# A nanobody on a LysR family regulator: reading the interface mutation by mutation

The starting design was a 115-residue nanobody against a LysR family transcriptional regulator from Pseudomonadota, possibly just one domain of it. Nothing here was measured experimentally; structures and binding effects are all computational predictions.

Target: MKMDPDWDLYRSFLAVLDEGSLSGAARALGLAQPTIGRHVDALEQALGLELFTRSQHGLAPTDAALELRPYAQSL

Starting nanobody: QVQLQESGGGLVQPGGSLRLSCAASGSISDFISTGWYRQPPGKQREWVATIIGEDFLIYADSVKGRFAISRDNAKNTVYLQMNDLKPEDTAVYYCNAVVNGRLSWGQGTQVTVSS

The predicted pose of the binder on its target:
């Protein structure tokens, strides 16, 4: 049984980190914004980590998200 | 469904060490992620450290270099070794784990760092 979530989830996570918003990540990946949102939520659930805090101005990364970035990039 | 039980908390002087244990009721070899959080007095719970899979370790900046998370699959236990403890490390420490898409929490163990 493999421990890692689907690579699609990590790809969406990295796009949100890079773009600073769900909508920016959606444009960068050619996906619908709700799909990006579901990927981030699924990754958070799979890892038991809060990766972004929500605001009306977009998503801000948590310390855990910044520490996870190198792992996600190596995939 | 998975039960987690922390132990190893206590009173320790600044500069001292403690090792916390998080014993699981099921095999931890299937855990996707396990981690430690703490709730200081009067503050919100904050993330401390996480193991993803067997060996990818991440730490909050405030504990890097002082704390070490590890797991022992044979004992179904996750550990948090805490060295060079400071008064600001005083908190209730909780472990958590994700199994089959469900997050489970322990009941917590008190760590108090005081002269």
């Amino acid at each position: 049984m493999k421990m890692d979530p689907d690579w699609d989830l990590y790809r969406s996570f990295l796009a949100v980190l890079d773009e600073g918003s769900l909508s920016g990540a959606a444009r960068a990946l050619g996906l619908a914004q709700p799909t990006i949102g579901r990927h981030v939520d699924a990754l958070e659930q799979a890892l038991g980590l809060e990766l972004f805090t929500r605001s009306q101005h977009g998503l801000a990364p948590t310390d855990a998200a910044l520490e996870l970035r190198p792992y996600a990039q190596s995939l | 469904q998975v039960q987690l039980q922390e132990s190893g908390g206590g009173l320790v002087q600044p500069g001292g060490s403690l090792r916390l244990s998080c014993a699981a009721s099921g095999s931890i070899s299937d855990f996707i992620s396990t981690g430690w959080y703490r709730q200081p007095p009067g503050k919100q719970r904050e993330w401390v450290a996480t193991i993803i899979g067997e060996d990818f370790l991440i730490y909050a900046d405030s504990v890097k270099g002082r704390f070490a998370i590890s797991r022992d699959n044979a004992k179904n236990t996750v550990y948090l070794q805490m060295n060079d403890l400071k008064p600001e490390d005083t908190a209730v420490y909780y472990c958590n784990a994700v199994v089959n898409g469900r997050l489970s929490w322990g009941q917590g163990t008190q760590v108090t760092v005081s002269s």

Numbering is sequential along each chain, without an antibody scheme.

The nanobody sat across the end of one target helix, the following loop and a later helix. Its S33 and Y37 hydrogen-bonded to the backbone of target L47 and G48, respectively, while V98 rested on target A46 and L47. Framework W47 covered target L49, D63, A64 and E67, with CDR2 packing alongside as far as target Y71. Binder K64 formed a salt bridge with target E67, which also had the like-charged binder D61 nearby.

All mutations below are in the nanobody, and each variant was built on and compared with the current lead.

## CDR1 and CDR3 near the helix end

V98->W enlarged the CDR3 residue lying on target A46 and L47. It came out behind in the prediction. The tryptophan packed on target Q45 and A46 but left L47. Binder S33 gained a backbone hydrogen bond to target A46, while binder D61 approached the acidic target D63. The bulky ring may have nudged the nanobody into a poorer position.

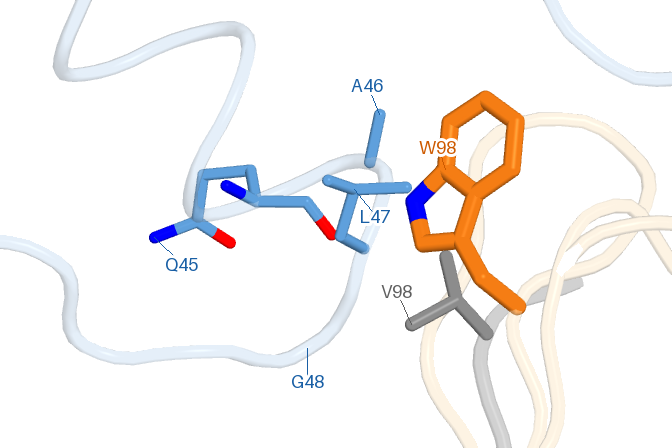
V98->W beside target Q45, A46, L47 and G48, with the old side chain gray, the new one orange and the target blue. Here and below, any dashes link polar atoms that lie close in one sampled model; a bond that most other predictions lack is treated as absent in the text.

D30->G + S33->E changed a residue with no consistent contact and the serine that packed and hydrogen-bonded at target L47. The pair was computed to be strongly unfavorable, and no reliable binding arrangement emerged. Glutamate cannot replace a hydroxyl as a hydrogen-bond donor, which makes it a plausible cause, though it was not tested alone.

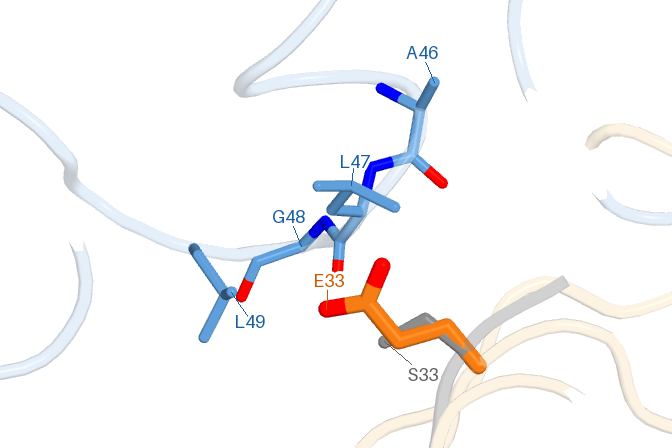
S33->E, overlaid on the lead's pose, near target A46, L47, G48 and L49.

G101->K added a charged side chain at a CDR3 position with no lasting target contact. It underperformed badly in silico, leaving the placement uncertain. Contacts do not explain this; the loop may need glycine's backbone freedom.

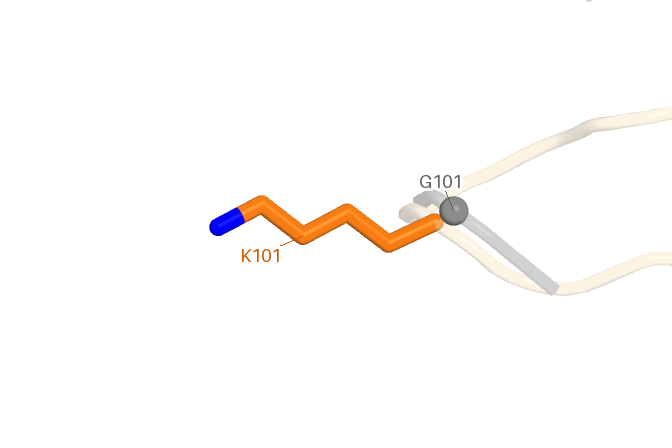
G101->K, overlaid on the lead's pose, with no target residue close enough to draw.

## CDR2 and CDR3 against the helices

F56->I replaced the aromatic ring resting on target Y71. This was predicted to stabilize the complex, and it became the current lead. Isoleucine still packed on Y71, so a compact, branched hydrophobe perhaps fitted that surface better than a second ring.

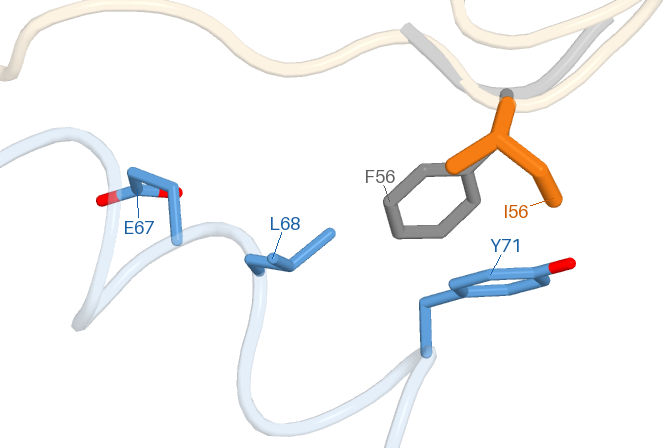
F56->I with target E67, L68 and Y71.

Y59->T + V98->T altered a tyrosine that grazed target E67 and a valine that now only brushed target Q45 through G48. The variant came out ahead in the prediction, and both mutations were kept. T59 still only skimmed E67, but T98 packed on target A46. Binder I58 also reached target L68, and binder L103 settled on target G48. Threonine offers valine's shape plus a hydroxyl, which could suit a helix end with exposed backbone, but the credit cannot be divided.

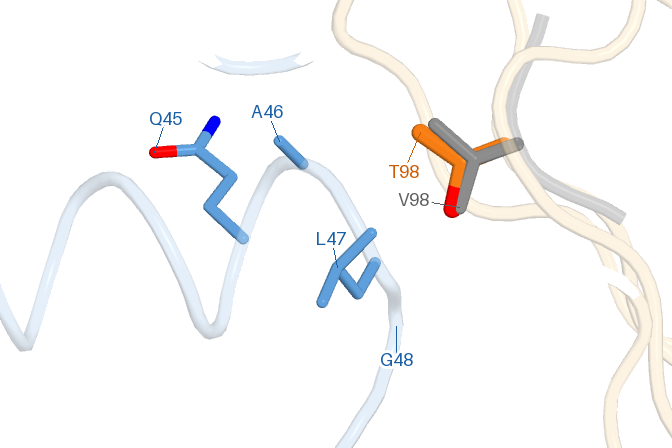
V98->T with target Q45, A46, L47 and G48.

## CDR1 and the neighboring loops

I32->K + L103->F changed a residue lightly touching target M3, P5 and A46, and the leucine on target G48. Together they were computed to be unfavorable. K32 formed a salt bridge with target D6 and packed on A46, while F103 stayed on G48. An exposed salt bridge may barely repay the water it displaces, or the larger ring may have fitted poorly.

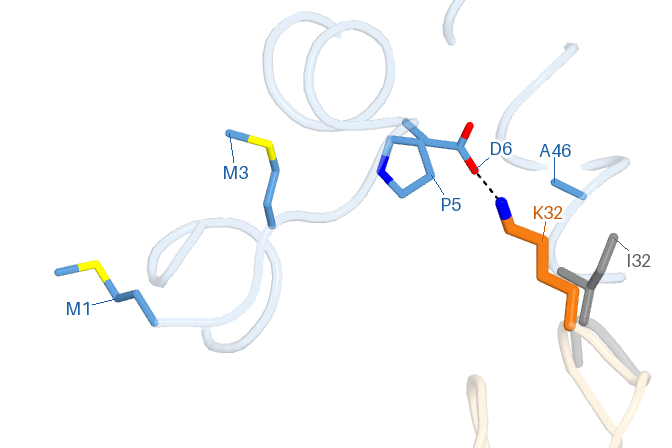
I32->K with target M1, M3, P5, D6 and A46.

S33->D + T50->I replaced the serine bonded to target L47 and a threonine then just touching target L49. The prediction put this variant far behind, without a dependable pose. Aspartate might clash electrostatically with backbone carbonyls, and isoleucine might crowd L49.

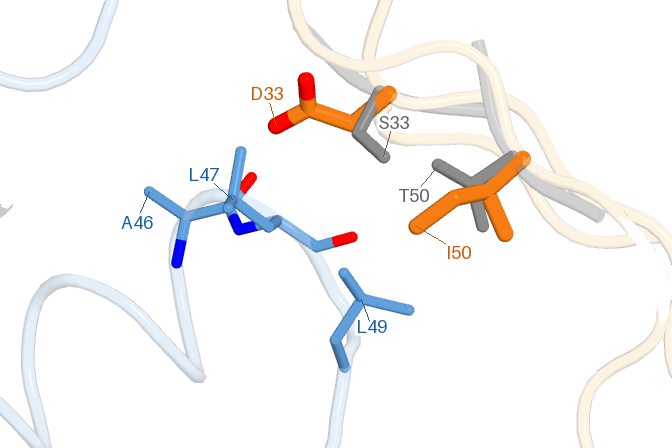
S33->D + T50->I, overlaid on the lead's pose, near target A46, L47 and L49.

D30->G + I32->E combined a position lacking steady contacts with the isoleucine that skimmed target M3, P5 and A46. It outperformed the current lead in silico and replaced it. Neither new residue held on to the target, but the hydrogen bonds elsewhere rearranged. Binder Y37 switched from the backbone of target G48 to that of E50, binder N96 took over G48, and binder T98 bonded to the backbone of target Q45. Releasing this edge of CDR1 may have let the nanobody seat better along the target loop.

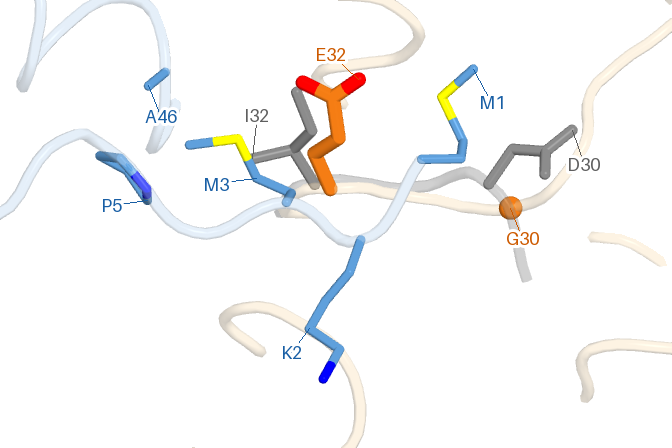
D30->G + I32->E with target M1, K2, M3, P5 and A46.

G53->S modified a CDR2 glycine that had no regular target partner. It was predicted to destabilize the complex. Serine found no partner either, so any explanation, such as strain in the CDR2 turn, lies beyond the contacts.

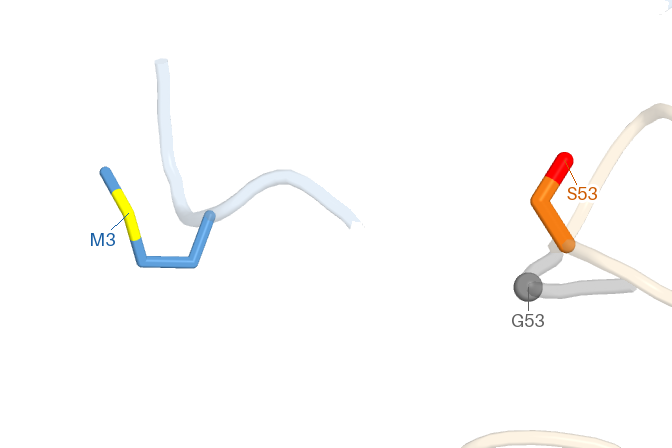
G53->S with target M3.

S33->Y + I58->P changed the serine at target L47 and the isoleucine on target E67 and L68. The combination was computed to be highly unfavorable and could not be placed with confidence. Tyrosine may be too large for the serine's site, and proline could distort the strand supporting CDR2.

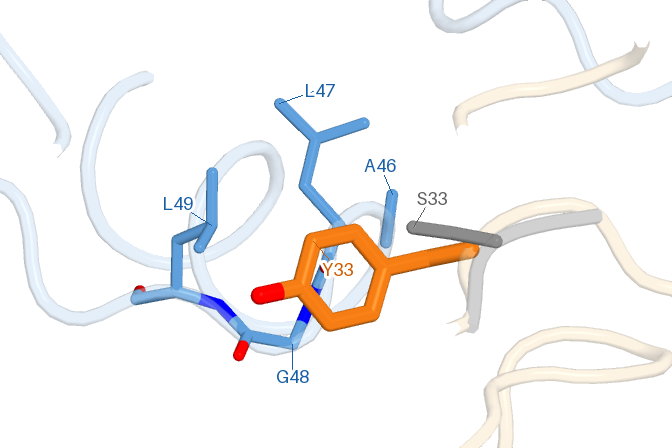
S33->Y, overlaid on the lead's pose, near target A46, L47, G48 and L49.

E32->T + N100->G involved two residues without persistent target contacts. The result fell behind in the prediction. G100 stayed clear, while T32 packed on target A46. Binder Y37 reverted from target E50 to G48, and the bonds from binder N96 to G48 and T98 to Q45 disappeared. The added packing apparently did not make up for them.

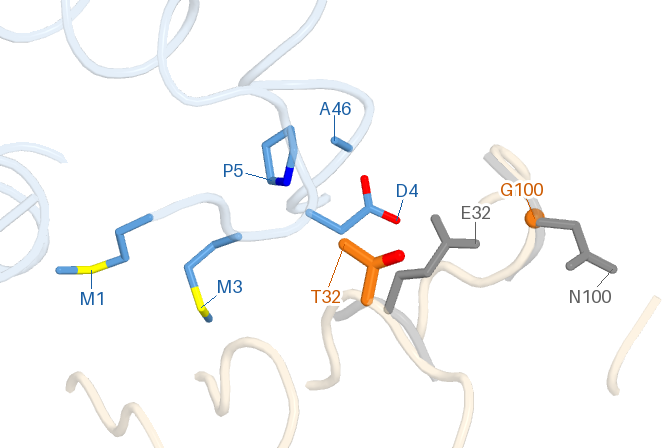
E32->T + N100->G with target M1, M3, D4, P5 and A46.

E32->D shortened that same unengaged glutamate while keeping its charge. It underperformed in silico. D32 grazed target A46, binder Y37 returned to target G48, binder T98 lost its bond to target Q45, and binder L103 came off G48. Negative charge alone was therefore insufficient; glutamate's length may let it keep its charge away from the interface.

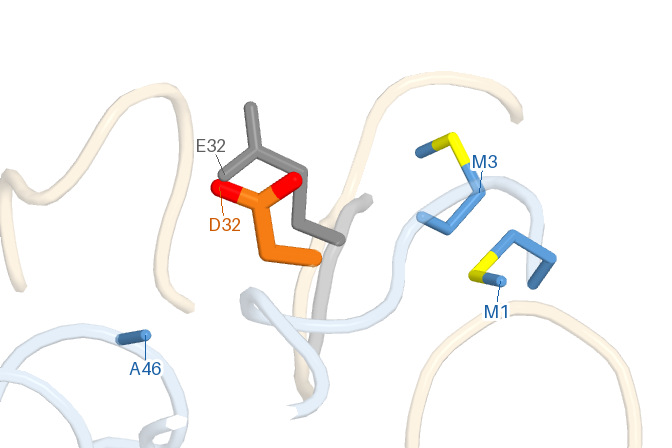
E32->D with target M1, M3 and A46.

## The target loop and the adjoining helix

T50->V + N96->D replaced the threonine on target L49 and the asparagine bonded to target G48. This was predicted to destabilize the complex severely, and no trustworthy pose was found. Both mutations preserve shape but remove a hydrogen-bond donor, suggesting that polar chemistry mattered at one or both sites.

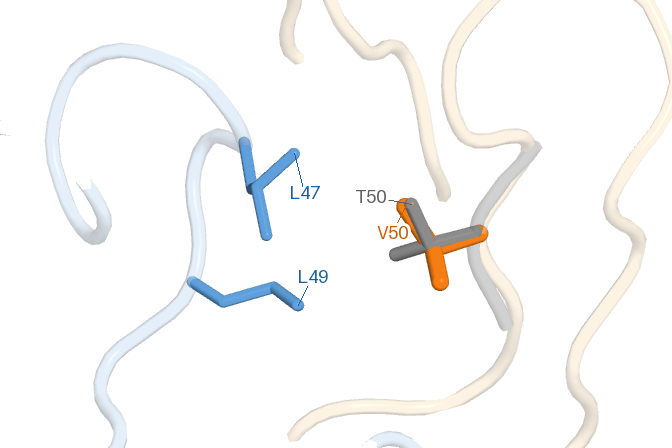
T50->V, overlaid on the lead's pose, near target L47 and L49.

I58->V + N100->V trimmed the residue on target E67 and L68 and changed one with no stable contact. The variant came out far behind in the prediction. V58 kept E67 but lost L68, and V100 made no steady contact. Binder Y37 slipped back to target G48, and binder N96 lost its bond there. Valine may be too short at 58, although V100 could have contributed.

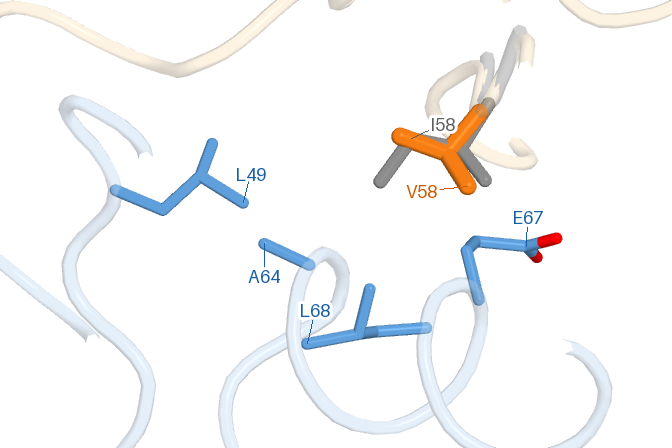
I58->V with target L49, A64, E67 and L68.

E32->V + I56->R changed the free glutamate and the isoleucine on target Y71. The pair was computed to be unfavorable. R56 still packed on Y71, and V32 brushed target M3, D4, P5 and A46. Binder Y37 again traded target E50 for G48, and binder T98 let go of target Q45. The resemblance to the other replacements of E32 points toward that position without clearing the arginine.

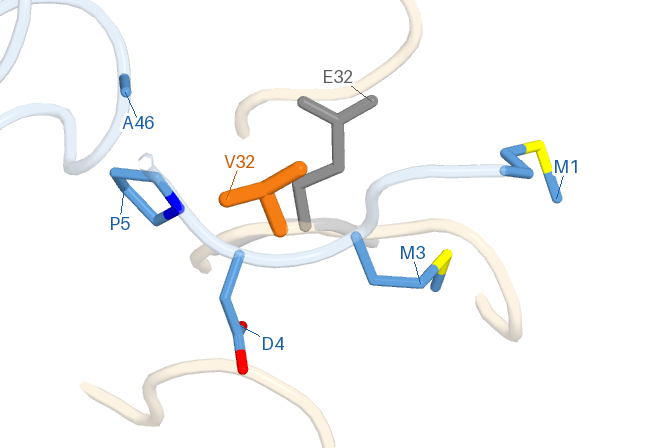
E32->V with target M1, M3, D4, P5 and A46.

I58->L swapped the side chain on target E67 and L68 for its isomer. The prediction was essentially unchanged, and the current lead kept isoleucine. Leucine maintained both contacts, suggesting that reach mattered more than branching.

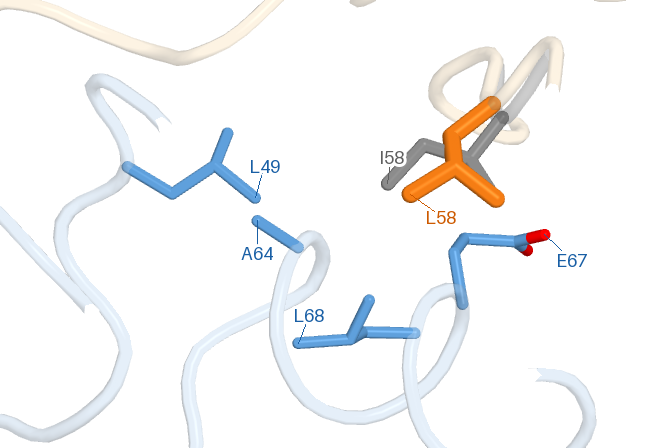
I58->L with target L49, A64, E67 and L68.

T50->S + N96->V altered the residue packed on target L49 and the one bonded to target G48. It underperformed in silico. S50 only grazed L49, V96 lost steady contact, and the bonds from binder Y37 to target E50 and binder T98 to target Q45 vanished, with Y37 returning to G48. Losing a packing methyl and a polar amide probably loosened the hold on the loop.

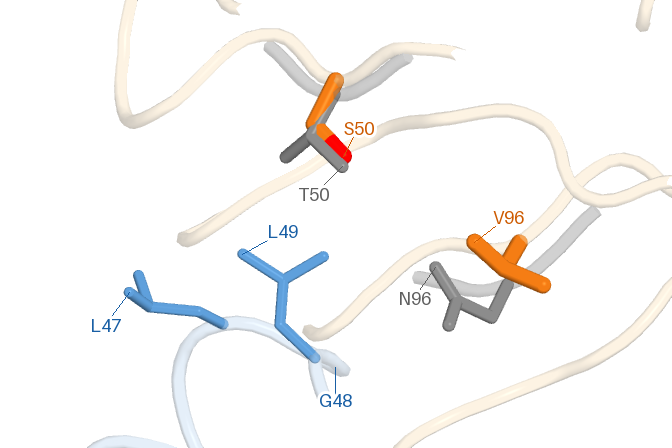
T50->S + N96->V with target L47, G48 and L49.

T50->L put a larger hydrophobe in place of the threonine on target L49. On its own, it was computed to be strongly unfavorable. Leucine still packed on L49, but binder Y37 moved back to target G48 and binder N96 lost its bond. Extra bulk or the missing hydroxyl likely disturbed the fit along the loop.

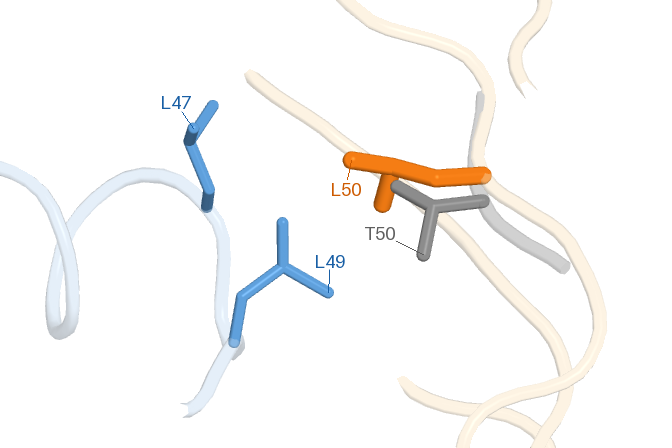
T50->L with target L47 and L49.

G53->L + L103->Q changed the non-contacting CDR2 glycine and the leucine on target G48. This variant finished far behind in the prediction. L53 brushed target Y71 and Q103 stayed on G48, but binder I58 lost target L68, binder N96 lost its bond, and binder Y37 fell back to G48. Since serine at 53 had also hurt, losing glycine may be part of the reason.

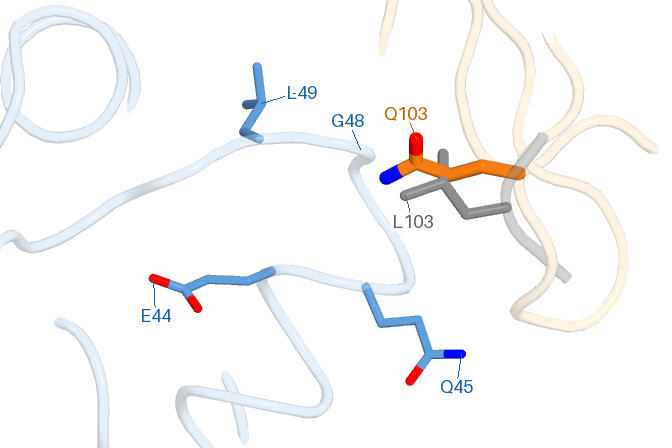
L103->Q with target E44, Q45, G48 and L49.

## The interface as a whole

The best design carried D30->G + I32->E + F56->I + Y59->T + V98->T. It came out far ahead of the start in the prediction, with a confidently modelled interface.

Final nanobody: QVQLQESGGGLVQPGGSLRLSCAASGSISGFESTGWYRQPPGKQREWVATIIGEDILITADSVKGRFAISRDNAKNTVYLQMNDLKPEDTAVYYCNATVNGRLSWGQGTQVTVSS

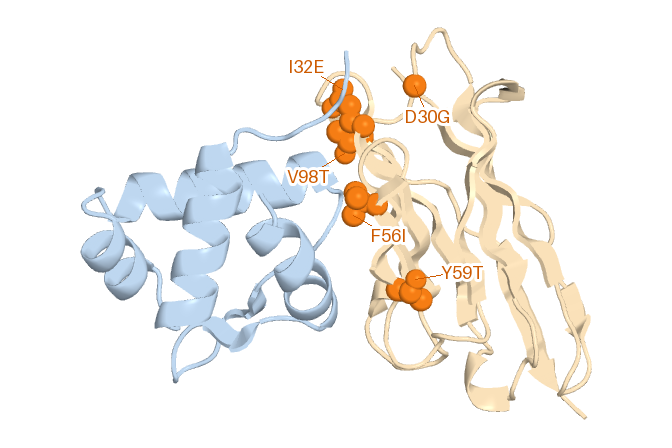
The final complex, with the target pale blue, the nanobody pale orange and the side chains that differ from the start as orange spheres.

The predictions favored polar side chains positioned against the target backbone from Q45 to E50. Binder T98 bonded to target Q45 and A46, S33 to target L47, N96 to target G48, and Y37 to target E50. Beside these, they favored closely sized packing: binder T50 on target L49, isoleucine at 56 on target Y71, and isoleucine or leucine at 58 reaching target L68. Binder L103 rested on target G48. Binder W47, I52 and the K64 salt bridge to target E67 also carried the interface but were never varied.

Away from the contacts, the predictions favored glycine at binder positions 53 and 101, and a glutamate at 32 that stayed clear of the target. They argued against bulk at 50 or 98 and, less certainly because those mutations came in pairs, against replacing S33 or N96, shortening residue 58, or adding contacts at 32 at the expense of hydrogen bonds to the target backbone.